Designing a nanobody against the ribonuclease P protein component

An arginine in a loop marks this site on the ribonuclease P protein component of Negativicoccus succinicivorans, where positively charged residues adjoin hydrophobic strands and a tyrosine-bearing helix.

Target sequence: MHELKKADRITQGYEYRRVYQHGRAVIANRLVLYVLPRQGEPTRVGFVTGKKVGNAVARNRARRLLREAYRLHRPQLKPGYHLVLVGRKRLAQASYAEAERDLLYVLRRAKLLQC

Starting nanobody: EVQLVESGGGLVQPGGSLRLSCAASGFFYPAYIDSWVRQAPGKGLEWIGRIVPDGTTNYNPSLKSLVTISRDNSKNTLYLQMNSLRAEDTATYYCARGDIDDLDYDPGDLSVLDYWGQGTTVTVSS

A model of the two together, with the target as the first chain:
């Protein structure tokens, strides 16, 4: 299990805003990835779920799926990025395999995977 | 408080150009689809186009050659560039914002748009 530590996360509102304002988006069916280059820094991630994902149970499940899939693939990521993963409505009802497939899709499209 | 505020409307000569702006505030993440819609006096709402967070745009085919939609995320501002304006383009222009999941619906389906501005009026007249 690859734990996400505080240092692996973006935590402040201004960090999220910076990624939204200056990063680029890659869209999949169940999630959106925002990518901001941060040369010389380790890659960090934030997780967000939209209001239309559903109630608190659905939102918590969607966030957990994002976090689990990200944790497993974190060792394969290039350094130097701040990322935000936004869970879409369909993520709340997704299997882990579906969430993982969409994550890999956006990571590949953003060219974030090492070799 | 969530707000969309249009600006840039006014009187313009036929054949002229105009850029409308829509300032967004009170939103916490950018996974929205932003649309421009207009309403000519005495007419219904007409969808102009939309922009998706990855920069993809979709336009009403009848207006596609006349308009360009862009967005500046650093300013939280949506733009509508209009060229070769005609008297029939006289209307109130609205920006509207829907969710990223609106991609599952027809681009011109106005019923899915959650937030609307108050509009800015464009008059095309000599």
């Amino acid at each position: 299990m690859h734990e996400l530590k505080k240092a692996d996360r973006i935590t402040q509102g201004y960090e999220y805003r910076r990624v939204y304002q200056h990063g680029r988006a890659v869209i999949a069916n169940r999630l959106v990835l925002y990518v901001l280059p941060r040369q010389g820094e380790p890659t960090r991630v934030g997780f967000v779920t939209g209001k239309k994902v559903g109630n608190a149970v659905a939102r918590n499940r969607a966030r957990r799926l994002l976090r689990e899939a990200y944790r497993l693939h974190r060792p394969q990521l290039k350094p130097g990025y701040h990322l935000v993963l936004v869970g879409r409505k369909r993520l709340a009802q997704a299997s882990y395999a579906e969430a993982e497939r969409d994550l890999l899709y956006v990571l590949r499209r953003a060219k974030l995977l090492q070799c | 408080e969530v707000q969309l505020v249009e600006s840039g409307g006014g009187l313009v000569q036929p054949g002229g150009s105009l850029r409308l702006s829509c300032a967004a505030s009170g939103f916490f993440y950018p996974a929205y689809i932003d649309s421009w819609v207009r309403q000519a006096p005495g007419k219904g709402l007409e969808w102009i186009g939309r922009i998706v967070p990855d920069g993809t745009t979709n336009y009403n085919p009848s207006l596609k050659s006349l308009v360009t939609i862009s967005r500046d995320n650093s300013k939280n501002t949506l733009y509508l560039q209009m060229n070769s304006l005609r008297a029939e383009d006289t209307a109130t222009y609205y920006c509207a914002r829907g969710d990223i999941d609106d991609l599952d619906y027809d681009p011109g389906d106005l019923s899915v748009l959650d937030y609307w501005g108050q509009g800015t009026t464009v008059t095309v007249s000599s």

Every structure and effect on binding here is computed by a predictive model rather than measured. That arginine is the target's Arg88; both chains are numbered sequentially, without an antibody scheme. Substitutions are always in the binder, and the residues they contact are the target's. Each design is compared with its parent, the best so far.

1. Problem: In CDR3, Leu103 grazes Ile27 and Arg88, and Val112 grazes Lys52. What do isoleucine in place of Leu103 and leucine in place of Val112 do to affinity? Solution: They lower predicted affinity. Ile103 brushes only Arg88, and Leu112 has no steady partner. Such faint contacts explain little.

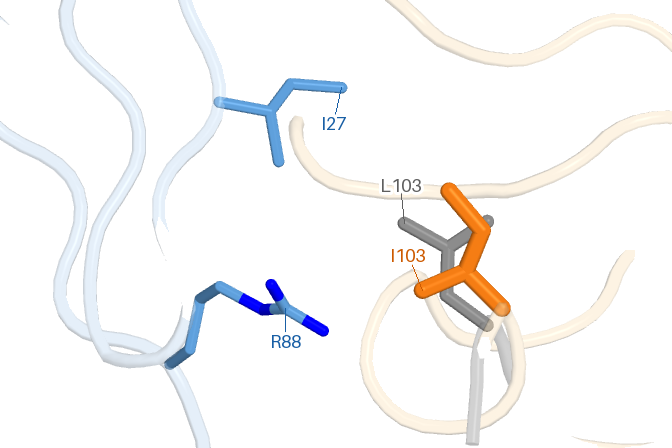
Isoleucine (orange) in place of binder Leu103 (gray), with target Ile27 and Arg88 (blue). Here and below, any dashes link polar atoms that lie close in one sampled model; the description keeps to bonds found in a majority of the models.

2. Problem: Val52 in CDR2 brushes Ile27. Asp101 in CDR3 forms a salt bridge with Arg88 and a hydrogen bond to Lys89's backbone. Do phenylalanine in place of Val52 and tyrosine in place of Asp101 improve binding? Solution: No, predicted binding is far worse. No reliable pose emerges. Losing the charge pair may be responsible, as may the added bulk.

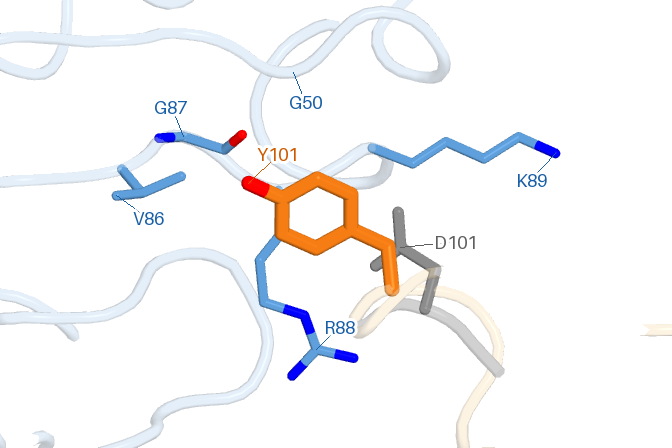
Tyrosine in place of Asp101, overlaid on the parent's pose, with target Arg88 and Lys89.

3. Problem: Tyr29 in CDR1 lies against Tyr20, Val48 and Gly50, while Asp104 pairs with Arg90. Consider threonine in place of Tyr29 and glutamine in place of Asp104. Is binding raised, lowered or preserved? Solution: Lowered, the model predicts. Thr29 keeps only Tyr20, though binder Phe28 picks up Val48, and Gln104 hydrogen-bonds to Arg90. Reduced packing and lost charge could both contribute.

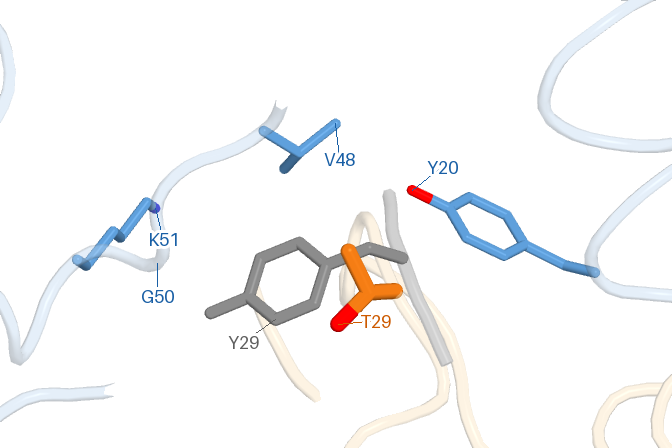
Threonine in place of Tyr29, with target Tyr20, Val48 and Gly50.

4. Problem: Ala31 in CDR1 just reaches Tyr34 and Val86, as Val52 does Ile27. What do proline in place of Ala31 and leucine in place of Val52 do to affinity? Solution: They raise predicted affinity, and both carry forward. Pro31 rests on Val32, Tyr34 and Val86, and Leu52 on Ile27. Modestly larger nonpolar side chains probably cover the hydrophobic strands better, though neither substitution is tested alone.

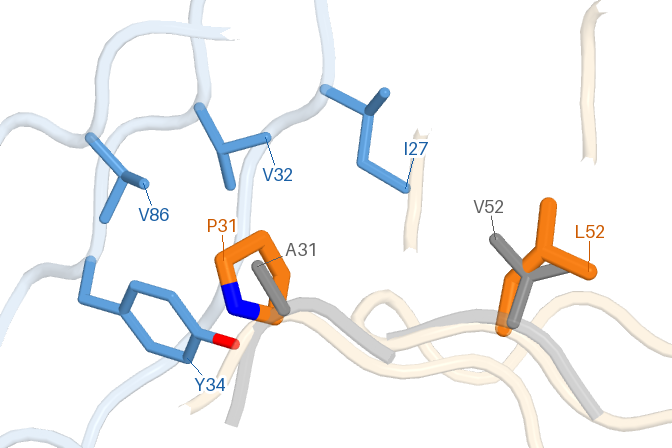
Proline in place of Ala31 and leucine in place of Val52, with target Ile27, Val32, Tyr34 and Val86.

5. Problem: Pro30 sits against Tyr20, and Ile100 against Ile27 and Arg88. Do tyrosine in place of Pro30 and leucine in place of Ile100 help? Solution: No, modelled binding weakens. Tyr30 meets Gly50 and Val86, and Leu100 meets Val32 and Arg88. Binder Tyr29 gains Arg17 and Tyr20 while Pro31 loses Val32, suggesting a rearrangement that fits less well.

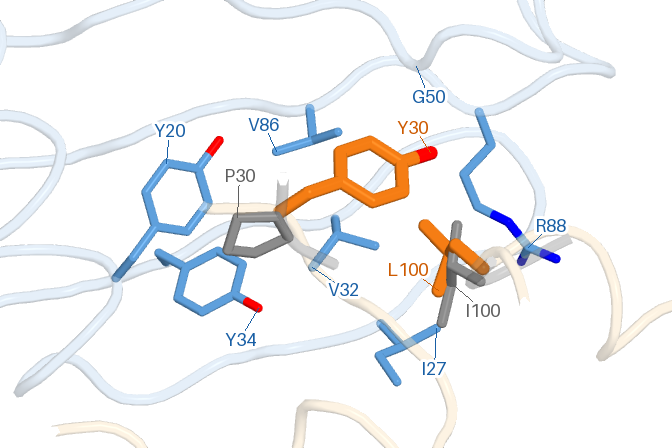
Tyrosine in place of Pro30 and leucine in place of Ile100, with target Tyr20, Val32, Val86 and Arg88.

6. Problem: Pro31 covers Val32, Tyr34 and Val86, and Pro53 leans on Ile27. Consider isoleucine in place of Pro31 and methionine in place of Pro53. Does binding rise, fall or hold? Solution: Predicted binding falls sharply. The binder cannot be placed reliably, perhaps because one or both prolines hold their loops in shape.

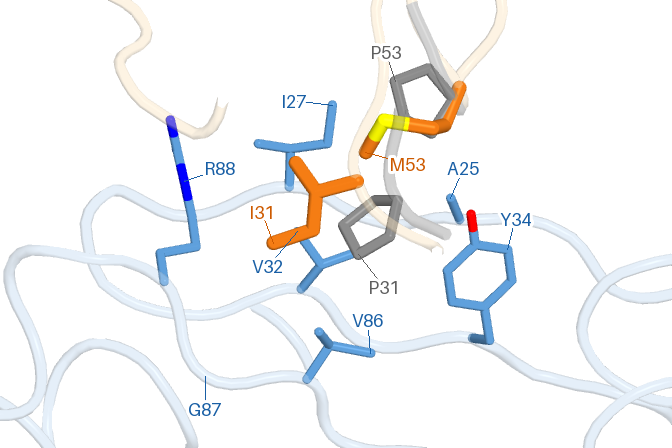
Isoleucine in place of Pro31 and methionine in place of Pro53, with target Ile27, Tyr34 and Val86.

7. Problem: Leu103 skims Ile27 and Arg88, and Asp114 forms a salt bridge with Lys51. What do aspartate in place of Leu103 and tyrosine in place of Asp114 do to affinity? Solution: They greatly lower computed affinity. The pose is uncertain; the lost salt bridge is one possible cause.

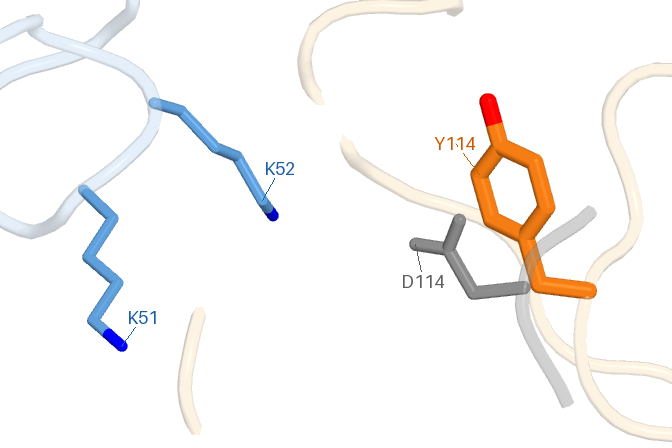
Tyrosine in place of Asp114, with target Lys51 and Lys52.

8. Problem: Asp54 in CDR2 rests against Ile27. Does serine in place of Asp54 improve binding? Solution: No, predicted binding is worse. Ser54 still rests against Ile27, so the contacts leave the loss unexplained.

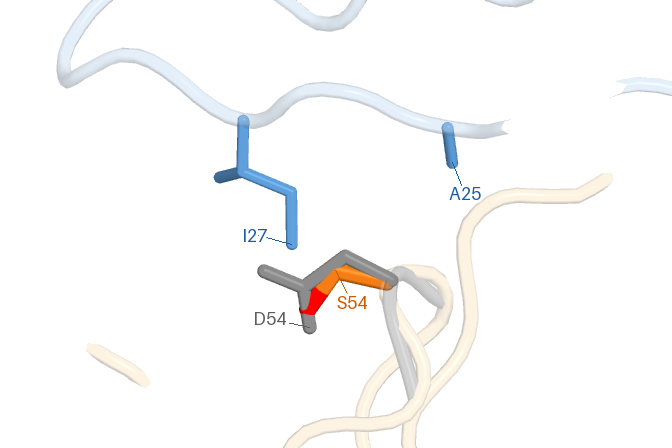
Serine in place of Asp54, with target Ala25 and Ile27.

9. Problem: Asp101 engages Arg88 and Lys89, while Asp104 forms salt bridges with Arg88 and Arg90. Consider tyrosine in place of each aspartate. Is binding raised, lowered or preserved? Solution: Greatly lowered, by prediction. No dependable pose remains, plausibly because neutral rings cannot balance the arginines' charge.

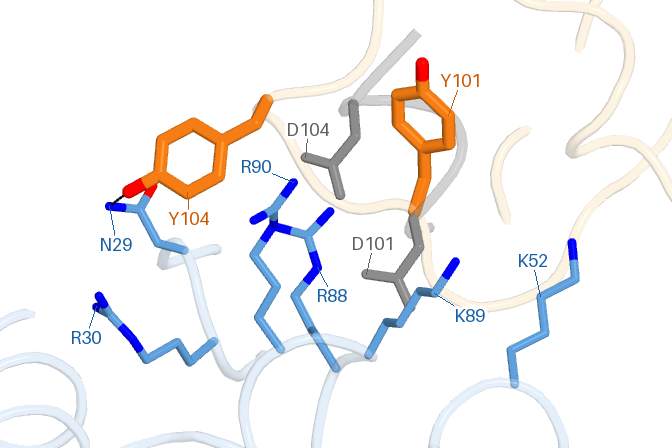
Tyrosines in place of Asp101 and Asp104, with target Arg88, Lys89 and Arg90.

10. Problem: Asp101 pairs with Arg88, touches Lys89 and hydrogen-bonds to its backbone. What does glutamate in place of Asp101 do to affinity? Solution: It raises predicted affinity and joins the parent. Glu101 keeps those interactions and also lies against Lys52 and Arg88, so its extra carbon probably adds reach while preserving charge. Binder Tyr115 gains a hydrogen bond to Lys51, though salt bridges from Asp102 to Lys52 and Asp104 to Arg88 disappear.

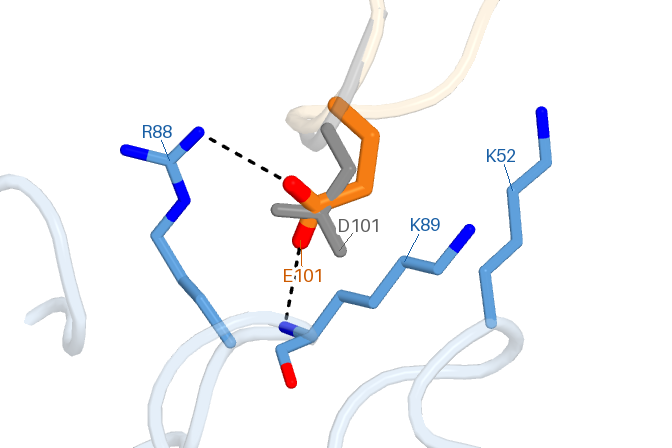
Glutamate in place of Asp101, with target Lys52, Arg88 and Lys89.

11. Problem: Tyr29 now lacks a steady partner, and Asp99 lies against Lys52. Do glutamine in place of Tyr29 and arginine in place of Asp99 help? Solution: No, modelled binding is far weaker. The binder finds no convincing position. Arginine may be repelled by the target's lysines, though losing the tyrosine could also matter.

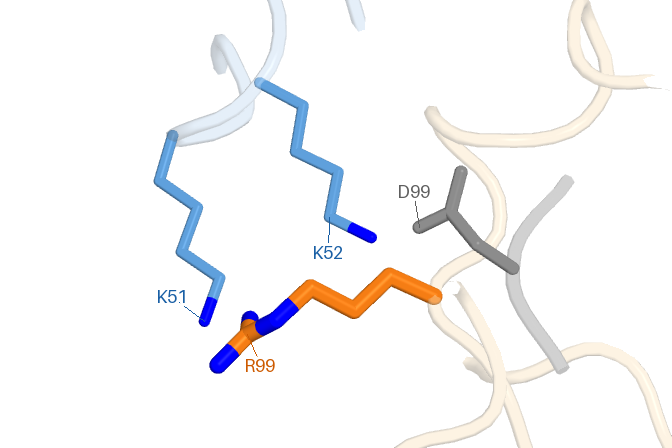
Arginine in place of Asp99, with target Lys51 and Lys52.

12. Problem: Pro30 contacts Tyr20, and Val112 has no lasting contact. Consider glycine in place of Pro30 and lysine in place of Val112. Does binding rise, fall or hold? Solution: Predicted binding rises, and both are kept. Gly30 only grazes Tyr20 and Tyr34, and Lys112 finds no steady partner. Binder Tyr29 gains Arg17 and Tyr20 while Pro31 loses Val32, but those shifts also accompany design 5 and cannot alone explain the gain. Glycine may let the loop relax, although its effect is not isolated.

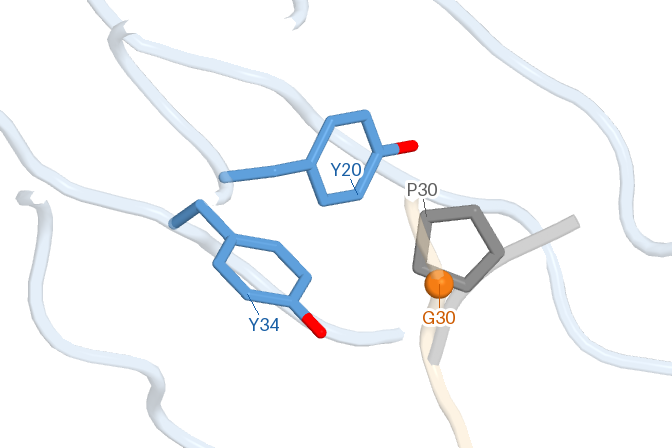
Glycine in place of Pro30, with target Tyr20 and Tyr34.

13. Problem: Ile100 rests on Arg88. What does leucine in place of Ile100, alone, do to affinity? Solution: It sharply lowers predicted affinity. Leu100 touches Ile27 and Arg88, and its backbone hydrogen-bonds to Arg88, so the contacts do not explain the drop. Isoleucine's branching near the backbone may help shape CDR3.

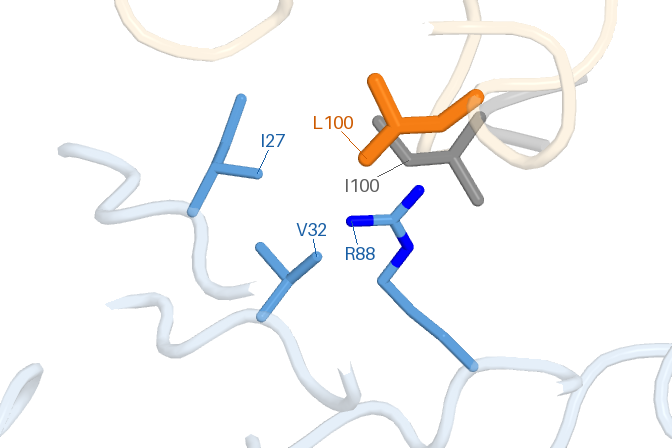
Leucine in place of Ile100, with target Ile27, Val32 and Arg88.

14. Problem: Gly30 lightly touches Tyr20 and Tyr34. Does lysine in place of Gly30 improve binding? Solution: No, computed binding is much worse. Lys30 merely brushes Tyr20. Binder Pro31 gains Tyr20 and Leu103 gains Arg88, but Pro53, Asn73 and Ile100 lose Ile27, Gln21 and Arg88, respectively. A large side chain here may shift the binder, consistent with design 5.

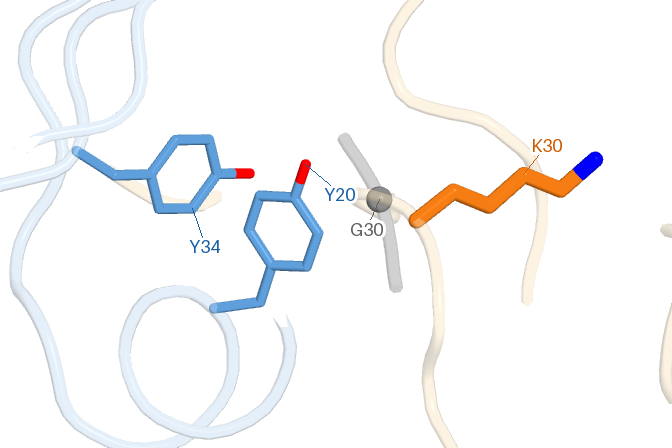
Lysine in place of Gly30, with target Tyr20 and Tyr34.

15. Problem: Asp54 still contacts Ile27. Consider leucine in place of Asp54. Is binding raised, lowered or preserved? Solution: Predicted binding is greatly lowered, with no trustworthy pose. Since serine also loses ground, aspartate's charge or its influence on loop shape may matter more than hydrophobic contact.

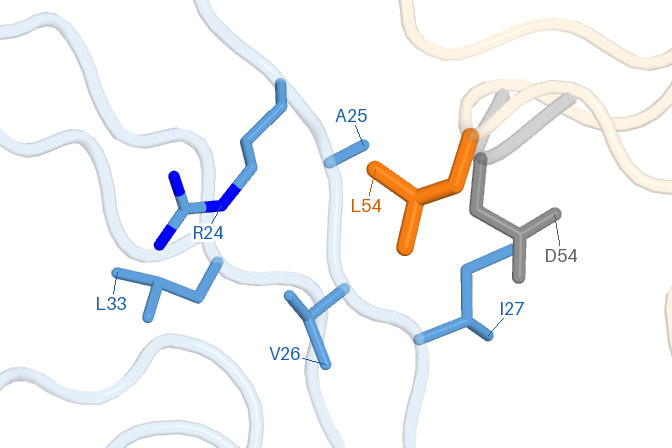
Leucine in place of Asp54, overlaid on the parent's pose, with target Arg24, Ala25 and Ile27.

Design 12 is the best overall, with a confidently modelled interface and predicted binding far better than the start. It carries Gly30, Pro31, Leu52, Glu101 and Lys112.

Final sequence: EVQLVESGGGLVQPGGSLRLSCAASGFFYGPYIDSWVRQAPGKGLEWIGRILPDGTTNYNPSLKSLVTISRDNSKNTLYLQMNSLRAEDTATYYCARGDIEDLDYDPGDLSKLDYWGQGTTVTVSS

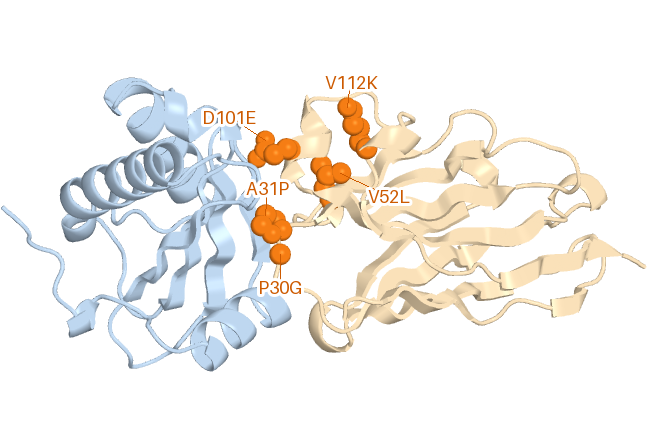
The final complex, with the target pale blue, the binder pale orange and side chains that differ from the start as orange spheres.

The predictions favor an acidic CDR3 facing the target's basic residues: Glu101 at Arg88 and Lys89's backbone, Asp104 at Arg88 and Arg90, and Asp99, Asp102 and Asp114 around Lys52. They also favor moderately sized nonpolar side chains on the strands, with Pro31 on Tyr34 and Val86, and Leu52 and Pro53 on Ile27. The binder does best keeping Ile100 and Asp54, with tiny Gly30 beside an aromatic Tyr29 that lies along the target's helix. The predictions discourage bulk at position 30 and leucine at 54 or 100. Less certainly, since those substitutions come in pairs, they also discourage replacing Pro31 and Pro53 or trading CDR3's acids for neutral or positive side chains.